Biochemist: Let's go through a designed 90-residue minibinder against a bacterial DUF3467 domain-containing protein, one candidate at a time.
Target sequence: MDGPEFQRLADIEVDQVQPEPQGFTLTGEGPDHARYRLDVHFELPLDARTRSVLGELLSHSELTISRRAPASPLDALRARRDRAHRR
Starting binder sequence: MAKLKKKLLKLKLTKEQKEAAKIMKAIFSSANANSTVNGKKSKDEYVIEPNRVFTKRQAKLMKEVFKKYKDDIKSGKFRPKTIILNKLNQ

Predicted structure:
């Protein structure tokens, strides 16, 4: 079973990282020289050391953000339900 | 030329750097999260893939994170809960 197709949404060259108690606020340059903000929050609390390490590693990252098409019948049904619900 | 550069860069990664990249990808790549992307809410799965080469020091630091959160990373619990992506220039 091959993976689902990906739709690339953005490549962001991160140049600022602000650690938060449960995640990160990232900013950087994306398509058309526009600035983007990416907020990422984790379910787990992160200790200060881990936030510092990940923050350092993220500050020099190019991040590719993609959307995955549903890979399974269940995922496809969920996507259709969500669309119908929004109507 | 850019394609050839990417291949050469990948071929020169050490074992430690490759492992660090896998750990980073595992933490950020598959988000089963509530998301707002470009101002639209979505329940679709989004993937955040860090594309970088870590130094040997950075690889050691990432290994430290893996050692501390090994079970949570393996189970997928150590993943983003919420992702919000916005363009700032309006």
How does it sit on the target?

Structural biologist: It lines up strands with strands and a helix with a helix. The binder's second strand, around Val47, pairs with the target strand that runs from Ser61 to Arg68. Its third strand, around Ile84, pairs with the target's Arg35 to His41. The binder's third helix lies along the target helix from Arg49 to His60, while Ile27 and Phe28 on its second helix meet the target's Phe42. All of this is computed, not measured: a model predicts each structure, and its scoring of the interface supplies each verdict on binding. A candidate that comes out ahead becomes the next template; any other is dropped.

Biochemist: The first candidate carries L61Y and K87G. Leu61, on helix 3, sits against the target's Val53. Lys87, on strand 3, lies along the target's Ala34 and Tyr36. What happens?

Structural biologist: Predicted binding is about level, so the template stays. Tyr61 still rests on Val53, while Gly87 has only faint contact with the target's Arg35 and Tyr36. An aromatic ring is probably nonpolar enough to stand in for leucine here.

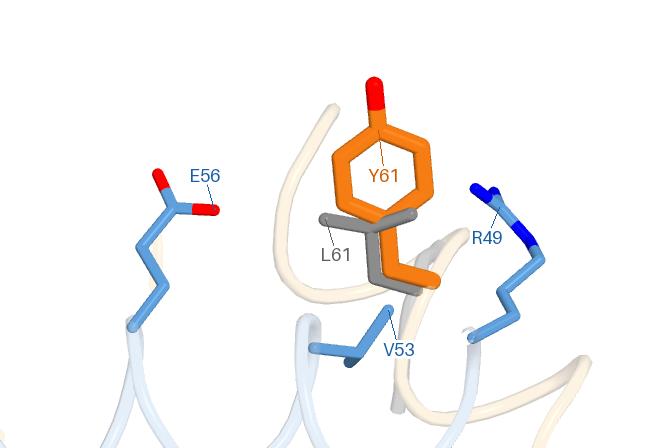
L61Y on the binder (old side chain gray, new one orange) near the target's Arg49, Val53 and Glu56 (blue). Throughout, dashed lines are the polar contacts of just the one model drawn; the discussion ignores those that don't recur across predictions.

Biochemist: Next come M24S, R57M and D72Y. Met24, on helix 2, covers the target's Leu57 and Leu58; Arg57, on helix 3, has a salt bridge with the target's Glu56; Asp72, at the far end of that helix, lies against the target's Leu44.

Structural biologist: This one also roughly ties with the template. Ser24 keeps only a light touch on Leu57, and Met57 has no steady partner, but Tyr72 stays against Leu44. The contacts show losses without showing what makes up for them.

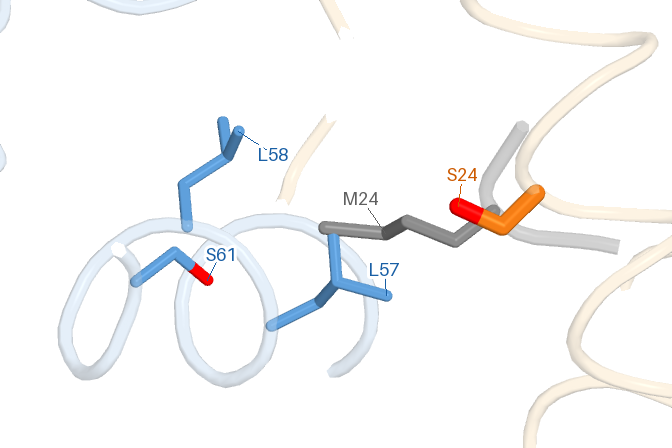
M24S on the binder, with the target's Leu57, Leu58 and Ser61.

Biochemist: And E49L with R52A? Glu49 is on strand 2, where its backbone hydrogen-bonds to the target's Thr64. Arg52 follows that strand, and its side chain reaches the backbone of the target's Leu57.

Structural biologist: No real difference is predicted. Leu49 keeps the backbone bond, which fits a contact that doesn't depend on the side chain. Ala52 gives up Leu57 and rests on the target's Ser61 instead.

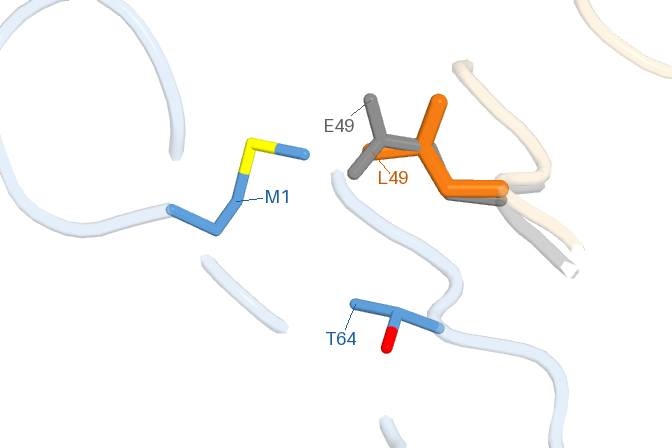
E49L on the binder, with the target's Met1 and Thr64.

Biochemist: The next candidate pairs S35G with E45P. Ser35, on strand 1, has no steady target contact. Glu45, at the start of strand 2, has both a backbone hydrogen bond and a salt bridge with the target's Arg68.

Structural biologist: It comes out ahead in the prediction and becomes the template. Pro45 loses the salt bridge but keeps the backbone bond and lies against Arg68. Binder Asp44 also loses its salt bridge with the target's Arg67, so the contacts don't explain the gain, and neither change can be credited alone.

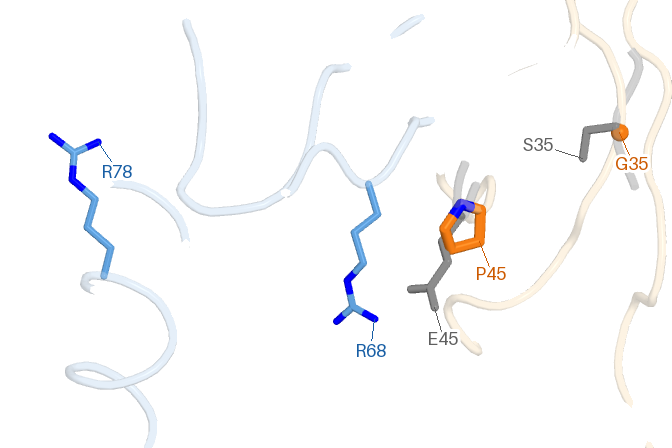
E45P and S35G on the binder, with the target's Arg68 and Arg78.

Biochemist: From that template, N32G, P45W and R52M. Asn32 is in a loop away from the target, and Pro45 is as you just described. Arg52 now hydrogen-bonds to the backbone of the target's Leu57 and Ser59.

Structural biologist: Predicted binding is stronger again, and all three changes carry forward. Trp45 keeps the backbone bond and the contact with Arg68. Met52 trades its hydrogen bonds for contact with the target's Leu57, His60 and Ser61. A flexible, nonpolar side chain plausibly suits Leu57, though the three changes aren't separated.

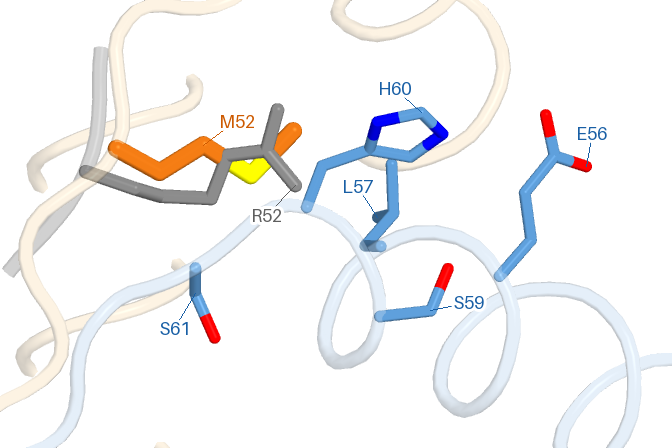
R52M on the binder, with the target's Glu56, Leu57, Ser59, His60 and Ser61.

Biochemist: Now V37I, R79M and K87A. Val37, on strand 1, just grazes the target's Leu9; Arg79, in the loop before strand 3, has slight contact with the target's Phe42 and Glu43; Lys87 still lies along Ala34 and Tyr36.

Structural biologist: The candidate comes out behind. Ile37 and Met79 touch the same residues as before, and Ala87 keeps Tyr36 but leaves Ala34. Those shifts are too small to explain the drop, especially as K87G was part of an earlier tie.

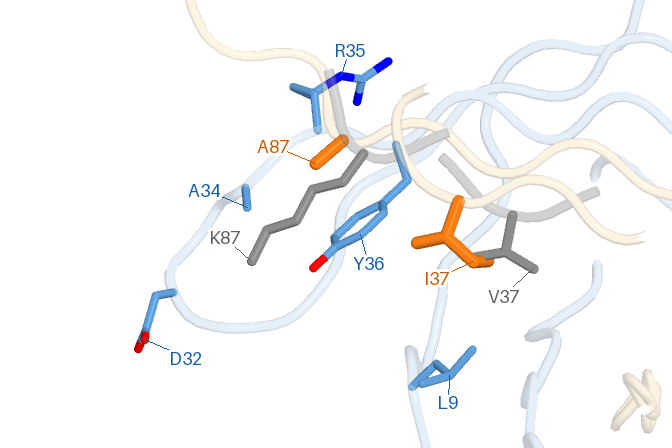
K87A and V37I on the binder, with the target's Leu9, Asp32, Ala34, Arg35 and Tyr36.

Biochemist: What about E49K, R79I and T82P? Glu49 and Arg79 hold the contacts already mentioned. Thr82, on strand 3, hydrogen-bonds to the target's His41 through both backbone and side chain.

Structural biologist: This is predicted to weaken binding by a wide margin. Lys49 keeps its backbone bond to Thr64, and Ile79 still has only slight contact, but Pro82 has no steady contact at all. Proline is generally a poor fit in a paired strand, so the loss at 82 is a likely contributor, though not an isolated one.

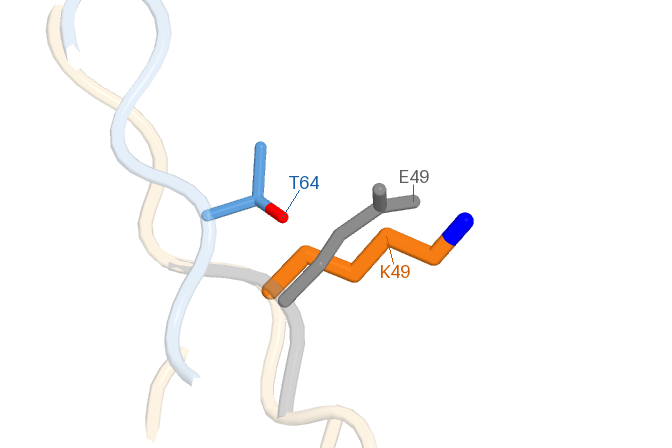
E49K on the binder, with the target's Thr64.

Biochemist: Position 49 returns with E49L, joined by R57H and R79W. At stake are the backbone bond to Thr64, the salt bridge with Glu56, and Arg79's light contact.

Structural biologist: Predicted binding is weaker. This time Leu49 turns up against the target's Leu58 and Leu63 and the backbone bond is gone. His57 has no steady contact, and Trp79 adds little. Losing both polar links may be the cost, since E49L kept its backbone bond in the earlier tie.

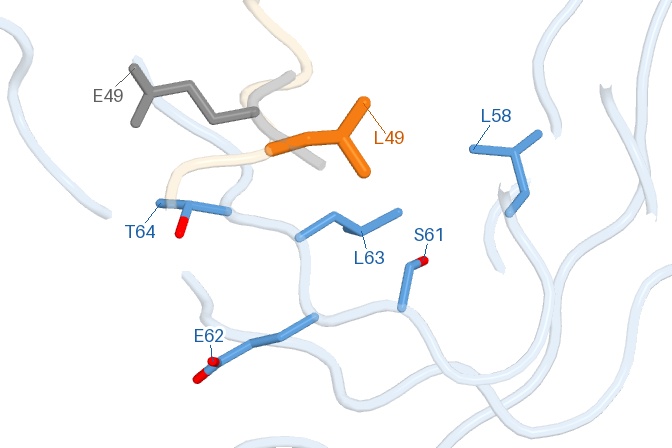
E49L on the binder, with the target's Leu58, Ser61, Glu62, Leu63 and Thr64.

Biochemist: Then L9K, W45Q and F66Y. Leu9 on helix 1 and Phe66 on helix 3 have no steady target contact, while Trp45 has its backbone bond to Arg68 and lies over that side chain.

Structural biologist: The candidate is predicted to strengthen binding, so it is the new template. Gln45 keeps the backbone bond but no longer covers Arg68, and Lys9 and Tyr66 still don't touch the target. The contacts leave the improvement unexplained.

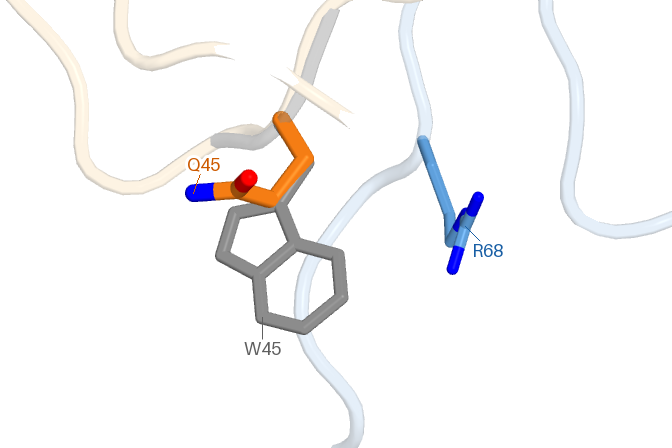
W45Q on the binder, with the target's Arg68.

Biochemist: On that template, L4V and N86V. Leu4 is on helix 1, clear of the target; Asn86, on strand 3, has a backbone hydrogen bond with the target's Arg37.

Structural biologist: The prediction barely moves, and the template stands. Val86 makes the same backbone bond, so the side chain there probably matters little.

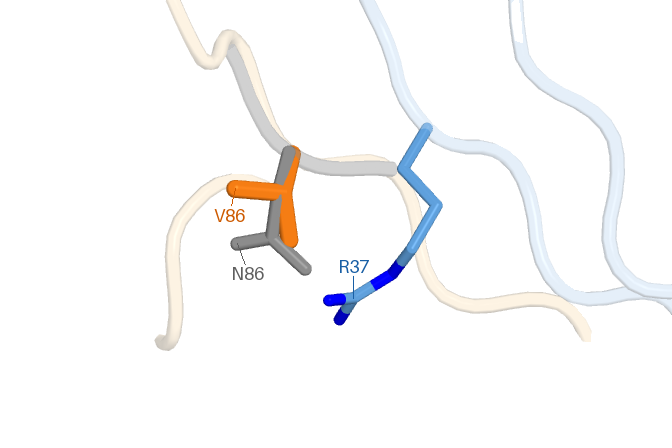
N86V on the binder, with the target's Arg37.

Biochemist: Next, I27A, P50D and L61E. Ile27 sits on the target's Phe42, Pro50 on its Leu58 and Leu63, and Leu61 on its Val53.

Structural biologist: It falls far behind. Ala27 and Asp50 are left with marginal contacts. Glu61 gains a salt bridge with the target's Arg49, but it also sits near Glu56, a like charge. The probable common thread is nonpolar surface lost at several places, and the data can't rank them.

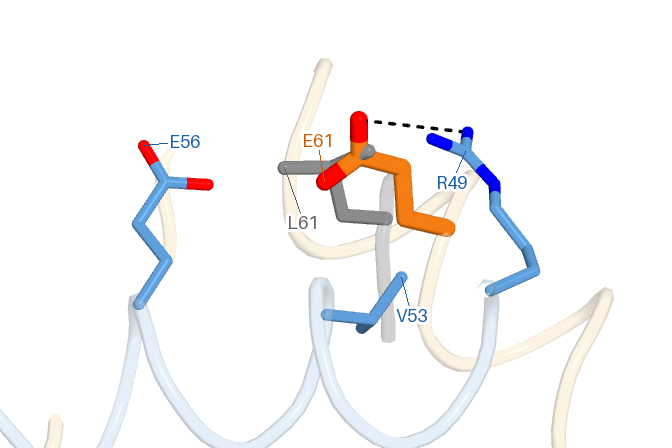
L61E on the binder, with the target's Arg49, Val53 and Glu56.

Biochemist: How about K5V, E64K and R79Q? Lys5 is away from the target. Glu64, on helix 3, has a salt bridge with the target's Arg49, and in this template Arg79 has both a salt bridge and a backbone bond with Glu43.

Structural biologist: Predicted binding is weaker. Lys64 now faces Arg49 with the same charge, and Gln79 only grazes Phe42 and Glu43. Losing two charge pairs together is a reasonable explanation.

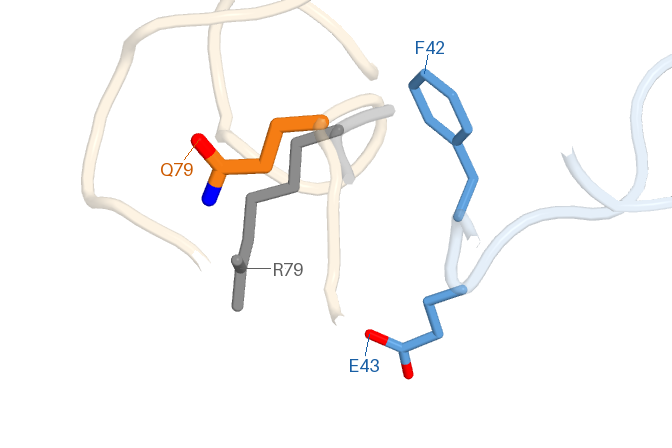
R79Q on the binder, with the target's Phe42 and Glu43.

Biochemist: Glu64 changes again in Q58W, E64R and K81I. Gln58, on helix 3, rests on the target's Leu57; Lys81, on strand 3, has a backbone bond with His41 and lies by Glu43.

Structural biologist: This candidate and the template are nearly even. Trp58 adds a hydrogen bond to the target's Glu56 and contact with His60. Ile81 keeps its backbone bond and adds Phe42. Those gains may offset Arg64, which faces Arg49 with a like charge.

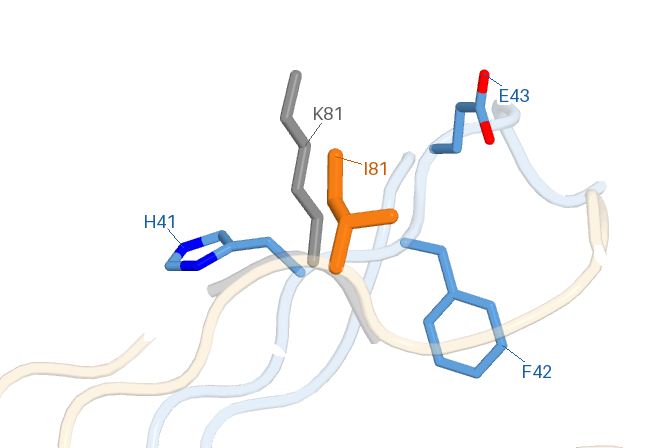
K81I on the binder, with the target's His41, Phe42 and Glu43.

Biochemist: Now K5M, V47Y and I84N. Lys5 makes no contact. Val47 and Ile84 make backbone bonds to the target's Ser66 and Asp39, and Ile84 also leans on Asp39.

Structural biologist: Nothing much changes in the prediction. Both backbone bonds survive, which probably keeps the strands paired. Tyr47 reaches the target's Phe6, while Asn84 no longer leans on Asp39.

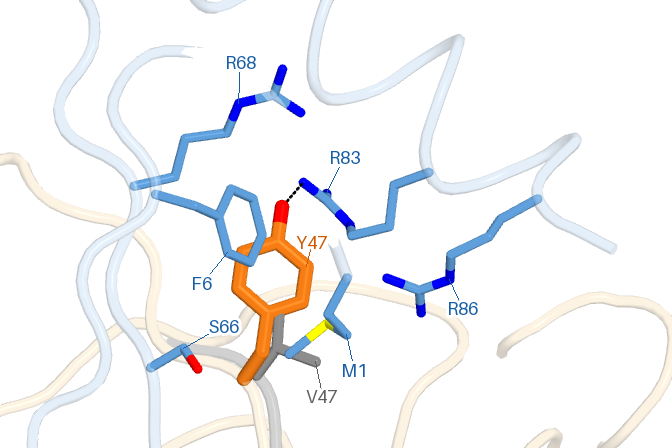
V47Y on the binder, with the target's Met1, Phe6, Ser66, Arg68, Arg83 and Arg86.

Biochemist: What do M24W, R57K and E64S do? Met24 covers Leu57 and Leu58, and the other two hold salt bridges with Glu56 and Arg49.

Structural biologist: The candidate comes out behind. Trp24 covers the same two leucines, but Lys57 finds no steady partner and Ser64 has only slight contact with Arg49. The two lost salt bridges are the likelier cost, although the larger ring isn't cleared.

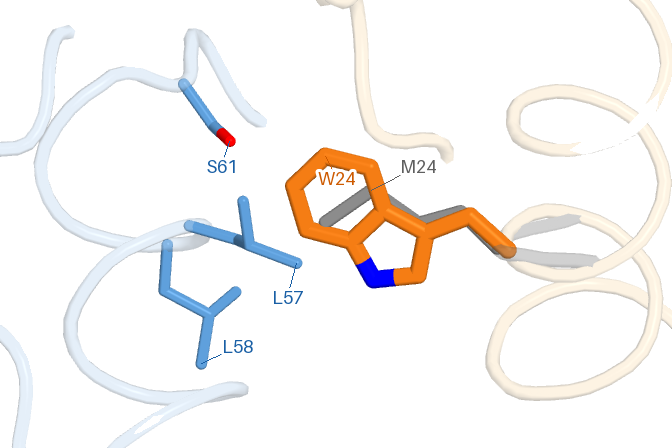
M24W on the binder, with the target's Leu57, Leu58 and Ser61.

Biochemist: And I48S, N51Q and R57K? Ile48, on strand 2, is buried against the target's Val40, Leu63 and Ile65. Asn51 has a backbone bond with Glu62, and Arg57 its salt bridge.

Structural biologist: Predicted binding is much weaker. Ser48 leaves all three nonpolar partners, with just a backbone bond to Thr64 in return. Gln51 loses its backbone bond, and Lys57 again has no steady contact. Placing a small polar residue in a greasy pocket probably hurts, but the changes came together.

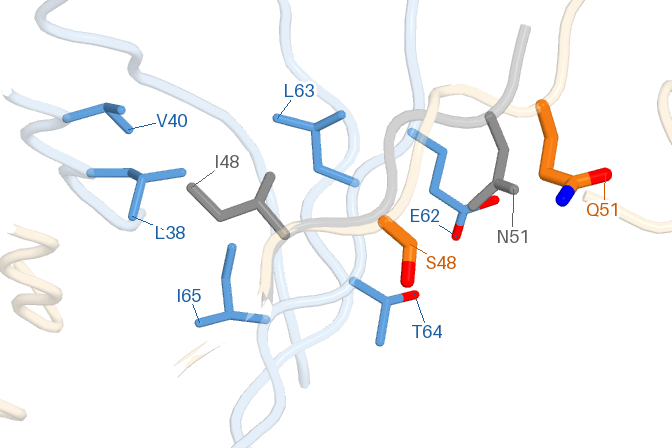
I48S and N51Q on the binder, with the target's Leu38, Val40, Glu62, Leu63, Thr64 and Ile65.

Biochemist: Helix 3 then takes L61F, E64P and K68E. Leu61 meets Val53, Glu64 pairs with Arg49, and Lys68 pairs with the target's Asp47.

Structural biologist: This is predicted to weaken binding. Phe61 stays on Val53, but Pro64 hardly reaches Arg49, and Glu68 faces Asp47 with a like charge. Swapping attraction for repulsion at 68 is a plausible part of the drop.

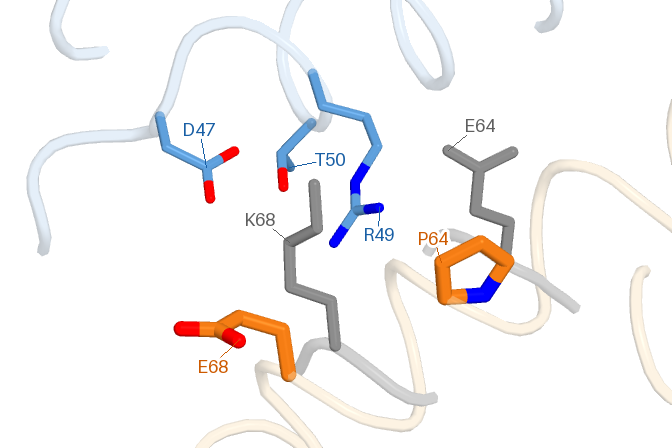
K68E and E64P on the binder, with the target's Asp47, Arg49 and Thr50.

Biochemist: Next, L4F, F28R and L88Y. Leu4 is off the interface, Phe28 lies on Phe42 and Leu58, and Leu88 has a backbone bond with Arg35 and covers Arg35, Tyr36 and Arg37.

Structural biologist: It comes out far behind. Arg28 leaves both partners for a slight contact with the target's Met1, and binder Met24 and Ile27 lose their contacts too. Tyr88 keeps its backbone bond and most of its coverage. A charged side chain in place of an aromatic one at 28 is the likeliest problem.

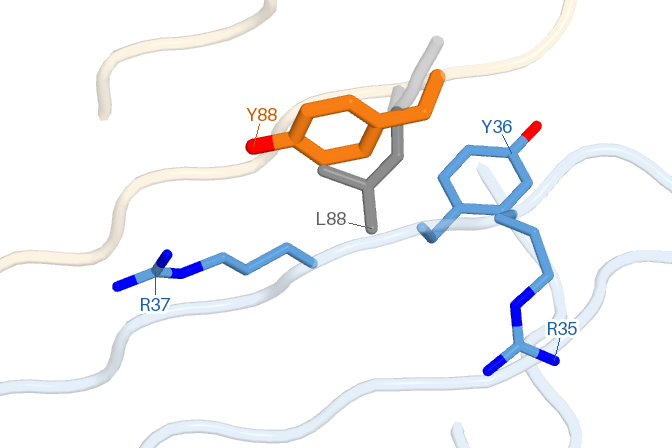
L88Y on the binder, with the target's Arg35, Tyr36 and Arg37.

Biochemist: So which design is best overall?

Structural biologist: The template set by L9K, W45Q and F66Y. It differs from the start by L9K, N32G, S35G, E45Q, R52M and F66Y, and its predicted binding is far stronger than the starting design's.
Final binder sequence: MAKLKKKLKKLKLTKEQKEAAKIMKAIFSSAGANGTVNGKKSKDQYVIEPNMVFTKRQAKLMKEVYKKYKDDIKSGKFRPKTIILNKLNQ

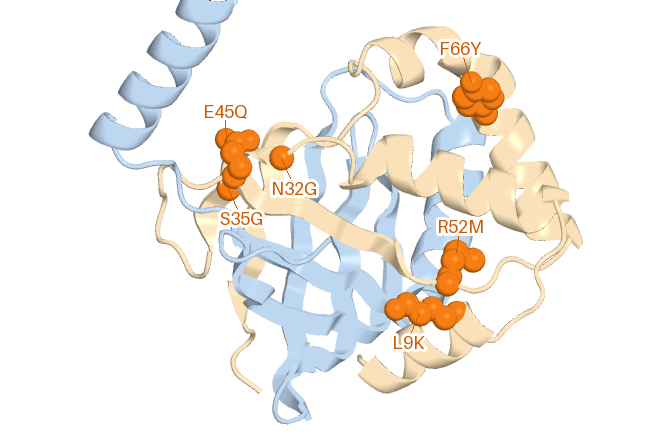
The whole final complex, with the target pale blue, the binder pale orange, and the side chains that differ from the start as orange spheres.

Biochemist: What does this target want from a binder?

Structural biologist: The predictions favor two paired strands with nonpolar side chains around them. On the strands, positions 45, 47, 49, 51, 81, 82, 84, 86 and 88 make backbone bonds. Side chains at 47, 84 and 86 can vary if those bonds survive, and 45 tolerates quite different ones. Avoid proline at 82, with the caution that it was tested only in company.

Nonpolar residues look best at 27, 28 and 48, facing Phe42, Leu58, Val40, Leu63 and Ile65 on the target; candidates with alanine, arginine or serine there fell far behind, always alongside other changes. At 61, leucine or an aromatic keeps Val53 covered, while glutamate appeared only in a poor candidate. Methionine at 52 belongs to the best design.

For charge, keep lysine at 68 for Asp47 and arginine at 79 for Glu43. Every candidate that changed either came out behind, though never through that change alone. Glutamate at 64 and arginine at 57 are sensible partners for Arg49 and Glu56, but less strictly needed, since each was replaced once in a tie. Above all, avoid like charges facing each other and polar groups in the greasy patches.